# Editing a minibinder against an actinomycete hydrolase

A methionine on a surface loop marks the site of interest, along with neighbouring aromatic residues and a scattering of acidic ones. The target is an alpha/beta hydrolase family protein from Actinomycetes, possibly a single domain of it, and the binder is a helical miniprotein of 85 residues. Every structure and binding effect here comes from computation, not measurement.

Target sequence: MTTLFVHGADGYEDDQSMVAVLRGRDRVRMPAMPTDMRHAAWAMVVADHLVDDVTAVVGHSFGGSTLLRMAAEGMLGGRRVIALAAPDWGPDGWDVADYALPERVPDDVGARVALHHCLDDTEVPPEHLDLLASRLPGAAVTRHPSGGHQLEGPAIEAVADTLR

Starting binder: SRILRYLRQQRDEVYNGGMNDIAAVVLVGKLNYVKHKPKYKGSKELSDLVDDLKEAAKIFRKDGDTEPLKEAIEDLIEWFEEAEQ

Predicted starting complex, target first:
Amino acid sequence: MTTLFVHGADGYEDDQSMVAVLRGRDRVRMPAMPTDMRHAAWAMVVADHLVDDVTAVVGHSFGGSTLLRMAAEGMLGGRRVIALAAPDWGPDGWDVADYALPERVPDDVGARVALHHCLDDTEVPPEHLDLLASRLPGAAVTRHPSGGHQLEGPAIEAVADTLR
Amino acid sequence: SRILRYLRQQRDEVYNGGMNDIAAVVLVGKLNYVKHKPKYKGSKELSDLVDDLKEAAKIFRKDGDTEPLKEAIEDLIEWFEEAEQ
Repeated sequence: MTTLFVHGADGYEDDQSMVAVLRGRDRVRMPAMPTDMRHAAWAMVVADHLVDDVTAVVGHSFGGSTLLRMAAEGMLGGRRVIALAAPDWGPDGWDVADYALPERVPDDVGARVALHHCLDDTEVPPEHLDLLASRLPGAAVTRHPSGGHQLEGPAIEAVADTLR
Repeated sequence: SRILRYLRQQRDEVYNGGMNDIAAVVLVGKLNYVKHKPKYKGSKELSDLVDDLKEAAKIFRKDGDTEPLKEAIEDLIEWFEEAEQ
């Protein structure tokens, strides 16, 4: 079985170390995302890689935003969705309405979602996790004491352990 | 440096009419992260420049006016060029 990893904005190189940790647990593919950050552009690349052996999708930062929106749109099927350090795009978060999740995502979608955030993240403040969780009833929520925006150390190891 | 390369790319996007709301918000987030790195922590000048970037991004998103954003990005480029000498 394969995990599809969606890197953050301008993050293909920066996310290689996270992918290396995940590859200790599962087969992981990380396609390069376009510089065009419109949802349709990123979602199209993700959708092109959703082949039958992909059972989990993991997104870091903006890659997490892409996957959460695709999940809410019904584009991911029954796959597990893991969002790492993802921003909330609603009015109390980063406030770009076109990227905001609905106030309440259906419970059966949220039940397939796991949200991870480090409390010391300075790129996406950890308050975004609370905002996302409020939209995703049933999602698993993990607050890591440290690891920063890249989930360095125990945080990314804990994520990797969930892929077994 | 990676931050200088990123800032120069974003400057080029603003000049070419390629900047949008998502990219502006991401730019602010990345610079907020950078100002907290140990190497730069405690710099009031950098913190003030990042605050200027935040305001410039707000103006761009509300009015479509790119001039404050160009200025804020160029000021940050200059600061990092000097800091890295």

Each variant is compared with the parent, meaning the best design so far.

## 1. H36Q

Let's talk about H36Q, in binder helix 2, where the histidine only grazes target T122. The edit leaves predicted binding about unchanged, so the parent stays.

Q36 rests against T122, and binder R61 adds a hydrogen bond to the backbone of target W94, but binder N32 loses its bond to the T122 backbone. These changes may roughly cancel.

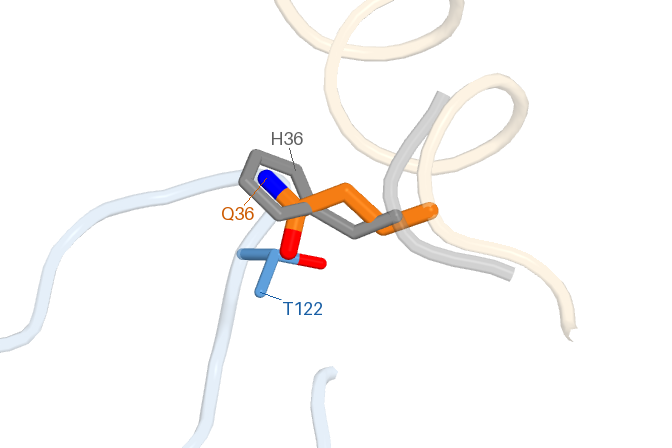
H36Q beside target T122, with the old side chain gray, the new one orange and target residues blue. In every panel, a dashed line is a polar contact in that particular model; some don't hold up in repeat predictions, and the text doesn't count them.

## 2. I22R

Binder I22, in helix 2, nestles against target M37, F62, W89 and Y99. Per the model, binding after I22R moves downward, and the edit is dropped.

The variant has no reliable placement on the target. Isoleucine suits a largely nonpolar patch, whereas arginine probably brings in a charge that is costly to shield from water.

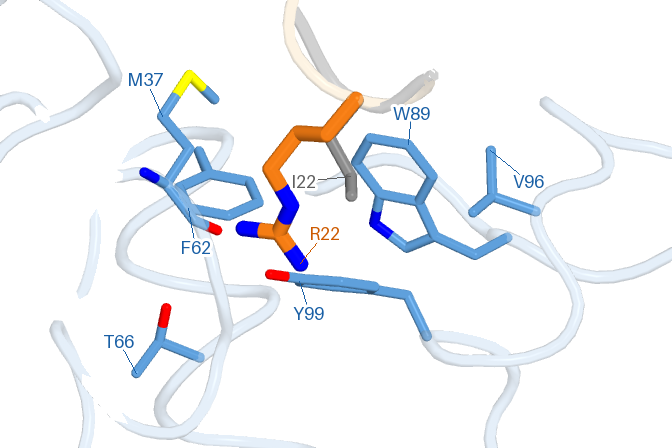
I22R overlaid on the parent's pose, with target M37, F62, T66, W89, V96 and Y99.

## 3. R61L

In helix 3, binder R61 hydrogen-bonds to the backbone of target D95. Binding is evaluated for R61L, which is predicted to hurt it. The parent stays.

The model cannot settle on a bound arrangement. Leucine's side chain is shorter and cannot donate hydrogen bonds, so the likely cost is a lost link to this target loop.

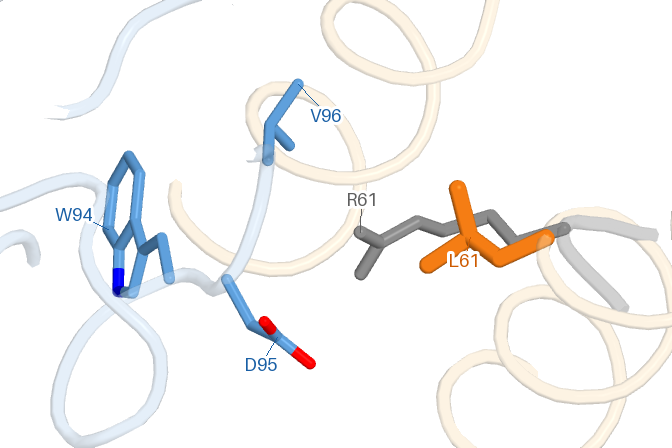
R61L overlaid on the parent's pose, with target W94, D95 and V96.

## 4. R2V

Binder R2, at the start of helix 1, forms a salt bridge with target D14. With R2V in place, the binder underperforms the parent in the prediction and is set aside.

Its position on the target is uncertain. Valine cannot pair with an acid and offers only a nonpolar surface to this charged region, which may contribute.

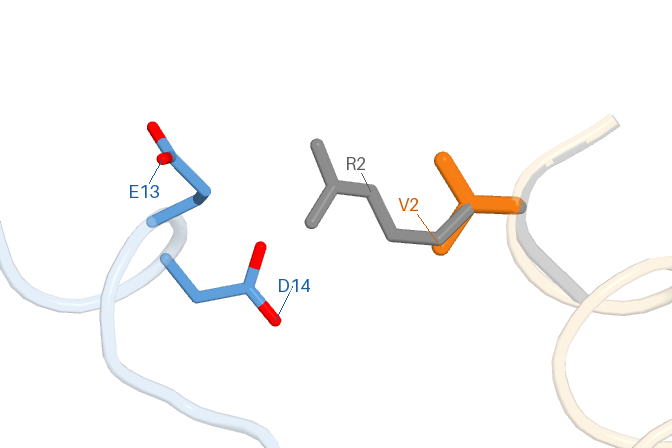
R2V overlaid on the parent's pose, with target E13 and D14.

## 5. V26T

Binder V26 lies one turn along helix 2 from I22 and leans on target M37. With V26T, the modelled complex seems more loosely bound, so valine stays.

No dependable pose emerges. Threonine has nearly valine's shape but swaps a methyl for a hydroxyl, which suggests that polarity is unwelcome beside the methionine.

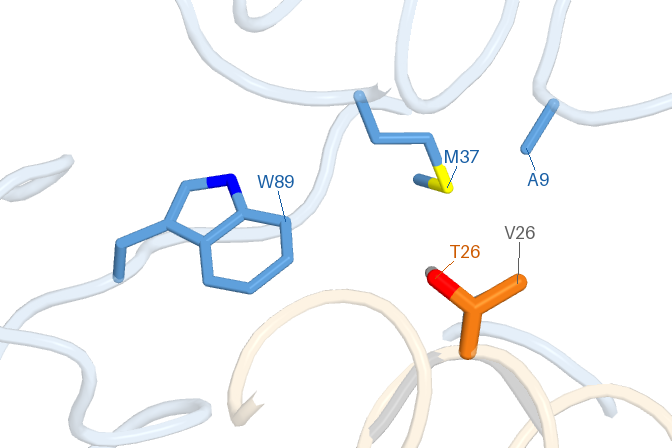
V26T overlaid on the parent's pose, with target A9, M37 and W89.

## 6. K30G

Binder K30, in helix 2, lies against target A9, hydrogen-bonds to its backbone and forms a salt bridge with target E123. Judged against the parent, the K30G variant's predicted hold is looser, and it is discarded.

The model is unsure where this variant sits. Glycine removes both the carbon chain that packs and the amine that bonds, and it may also loosen the helix.

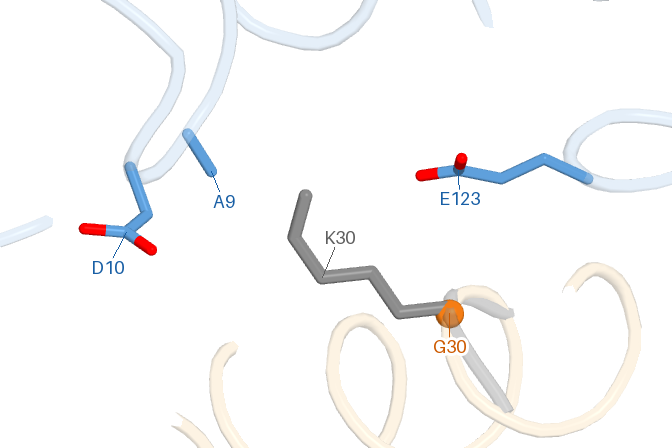
K30G overlaid on the parent's pose, with target A9, D10 and E123.

## 7. Q9F

Next comes Q9F, in helix 1, where the binder's glutamine just brushes target D10. The edit helps predicted binding, and this variant becomes the parent.

F9 now packs against target T35. A larger nonpolar side chain plausibly covers some surface that glutamine leaves unused.

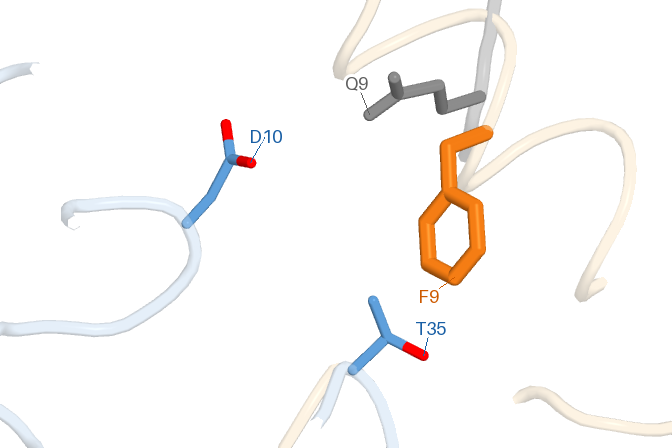
Q9F with target D10 and T35.

## 8. N32V

Binder N32, in helix 2, hydrogen-bonds to the backbone of target T122. After N32V, computed binding moves sharply downward, and asparagine is kept.

No trustworthy complex is obtained. Valine cannot replace the amide's hydrogen bond, and its branched side chain may fit poorly here. The bond alone seems an incomplete explanation, since the H36Q variant loses it at no evident cost.

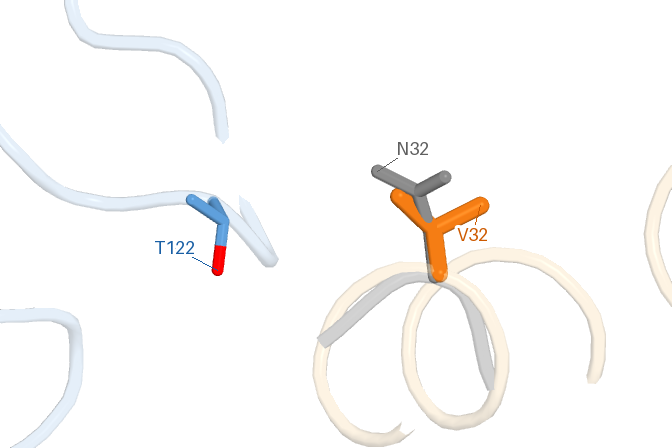
N32V overlaid on the parent's pose, with target T122.

## 9. G29S

Binder G29, in helix 2, has only a glancing contact with target E123. On evaluation, G29S helps predicted binding and joins Q9F in the parent.

S29 fits against target W94 and hydrogen-bonds to the E123 backbone. Elsewhere, binder R2 gains a salt bridge with target D10, while binder D21 leaves target V96 and N32 loses its bond to T122. Serine probably succeeds by filling a small gap and supplying a hydroxyl where the target backbone can use it.

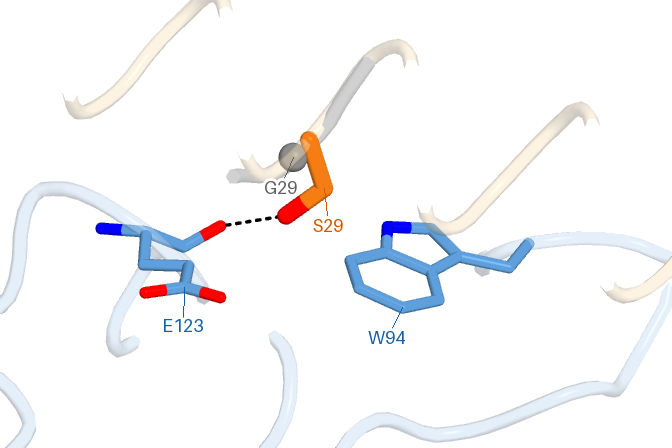
G29S with target W94 and E123.

## 10. V26K

V26K revisits the binder valine that rests on target M37. With lysine in place, the binder is predicted to underperform the parent by a wide margin, and the edit is rejected.

The binder cannot be placed with confidence. Both a small polar replacement and a long charged one fare worse here, pointing to a need for nonpolar contact with M37.

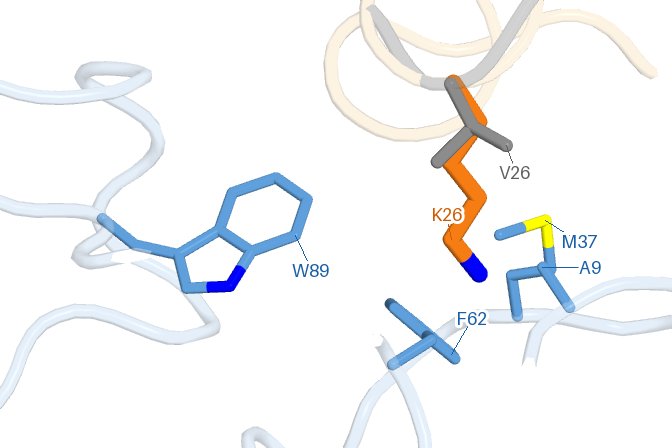
V26K overlaid on the parent's pose, with target A9, M37, F62 and W89.

## 11. Y33G

Binder Y33, in helix 2, lays its ring against target E123. With Y33G, the modelled complex seems much more tightly bound. The parent now carries Q9F/G29S/Y33G.

G33 hardly reaches target T122 and E123, but binder N32 recovers its hydrogen bond to the T122 backbone. Perhaps the ring crowds this loop and its removal lets the helix settle, though the contacts do not fully explain so large a gain. A residue that touches the target is not necessarily helping.

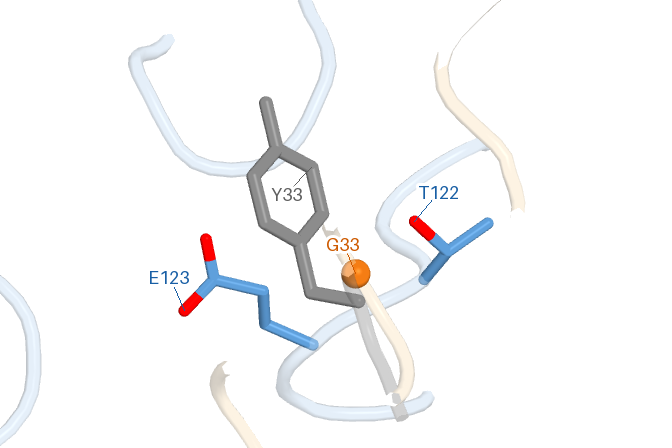
Y33G with target T122 and E123.

## 12. R61Y

In the current parent, binder R61 hydrogen-bonds to the backbones of both target W94 and D95. Judged against that parent, the R61Y variant's predicted hold is looser, so arginine remains.

Y61 keeps a hydrogen bond to D95 but makes none to W94. Like leucine, tyrosine lacks arginine's multiple donors and positive charge, which probably suit this acidic loop.

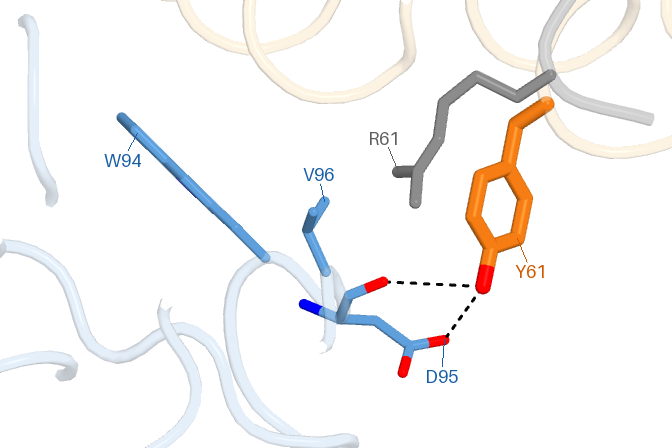
R61Y with target W94, D95 and V96.

## 13. R2T

Consider R2T, made when binder R2 forms salt bridges with target E13 and D14. Predicted binding hardly changes, and the parent is retained.

T2 has no lasting contact with the target, so those salt bridges appear dispensable here. That argues against blaming the R2V result on lost charge alone. Threonine may suit an exposed position better than valine, or the improved parent may tolerate more, and these variants cannot separate the two explanations.

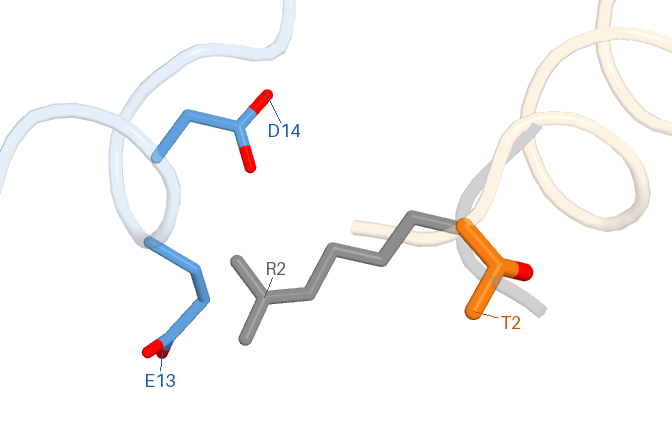
R2T with target E13 and D14.

## 14. K30V

Binder K30 still lies against target A9 and bonds to its backbone, though it no longer pairs with E123. Per the model, binding after K30V moves far downward, and lysine stays.

V30 contacts target A9 and D10 without the hydrogen bond. Binder V26 gains contact with target F62, and binder K37 pairs with target D14. However, binder I22 leaves M37, S29 loses its bond to E123, and H36 leaves T122. Together with K30G, this suggests that lysine's reach and amine help seat the whole helix.

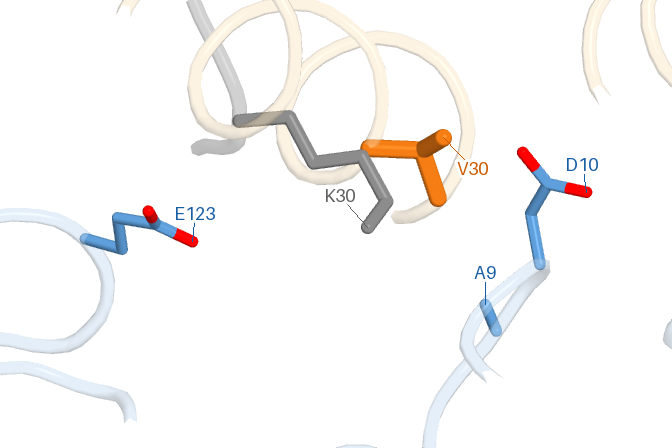
K30V with target A9, D10 and E123.

## 15. F9L

Binder F9 now makes only faint contact with target T35. When F9L is evaluated, it neither helps nor hurts predicted binding appreciably, so phenylalanine is kept.

L9 holds no consistent target contact. The ring is apparently unnecessary in this parent, so packing on T35 may not be the whole reason for the earlier gain.

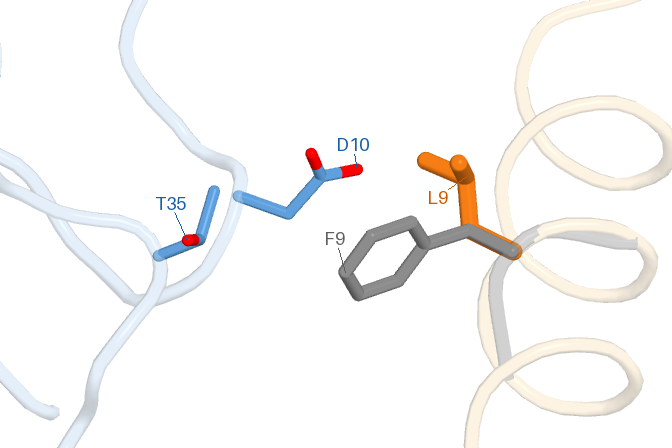
F9L with target D10 and T35.

## The resulting design

The best design overall is Q9F/G29S/Y33G. It is predicted to bind far better than the starting binder, and its interface is modelled with confidence.

Final binder: SRILRYLRFQRDEVYNGGMNDIAAVVLVSKLNGVKHKPKYKGSKELSDLVDDLKEAAKIFRKDGDTEPLKEAIEDLIEWFEEAEQ

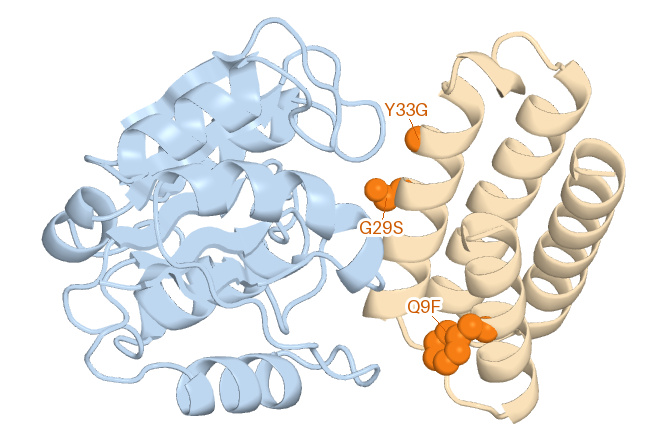
The whole final complex, with the target pale blue, the binder pale orange and side chains that differ from the start as orange spheres.

## What this target wants

The predictions favor a nonpolar face on binder helix 2. I22 meets target M37, F62, W89, D98 and Y99, and V26 meets M37. Binder V25 covers W89 and W94, though it is untested by editing. Avoid charge at 22, and either charge or a hydroxyl at 26.

Around that face, the model favors side chains that hydrogen-bond to the target's loop backbones: serine at 29 for E123, lysine at 30 for A9, asparagine at 32 for T122, and arginine at 61 for W94 and D95. Avoid stripping the polar groups from these positions, and leave room at 33, where glycine is strongly preferred to tyrosine.

The edges look more forgiving. Position 9 accepts phenylalanine or leucine, and 36 accepts histidine or glutamine in the starting design. At position 2, threonine matches arginine in the improved binder, although valine is unfavorable in the starting one.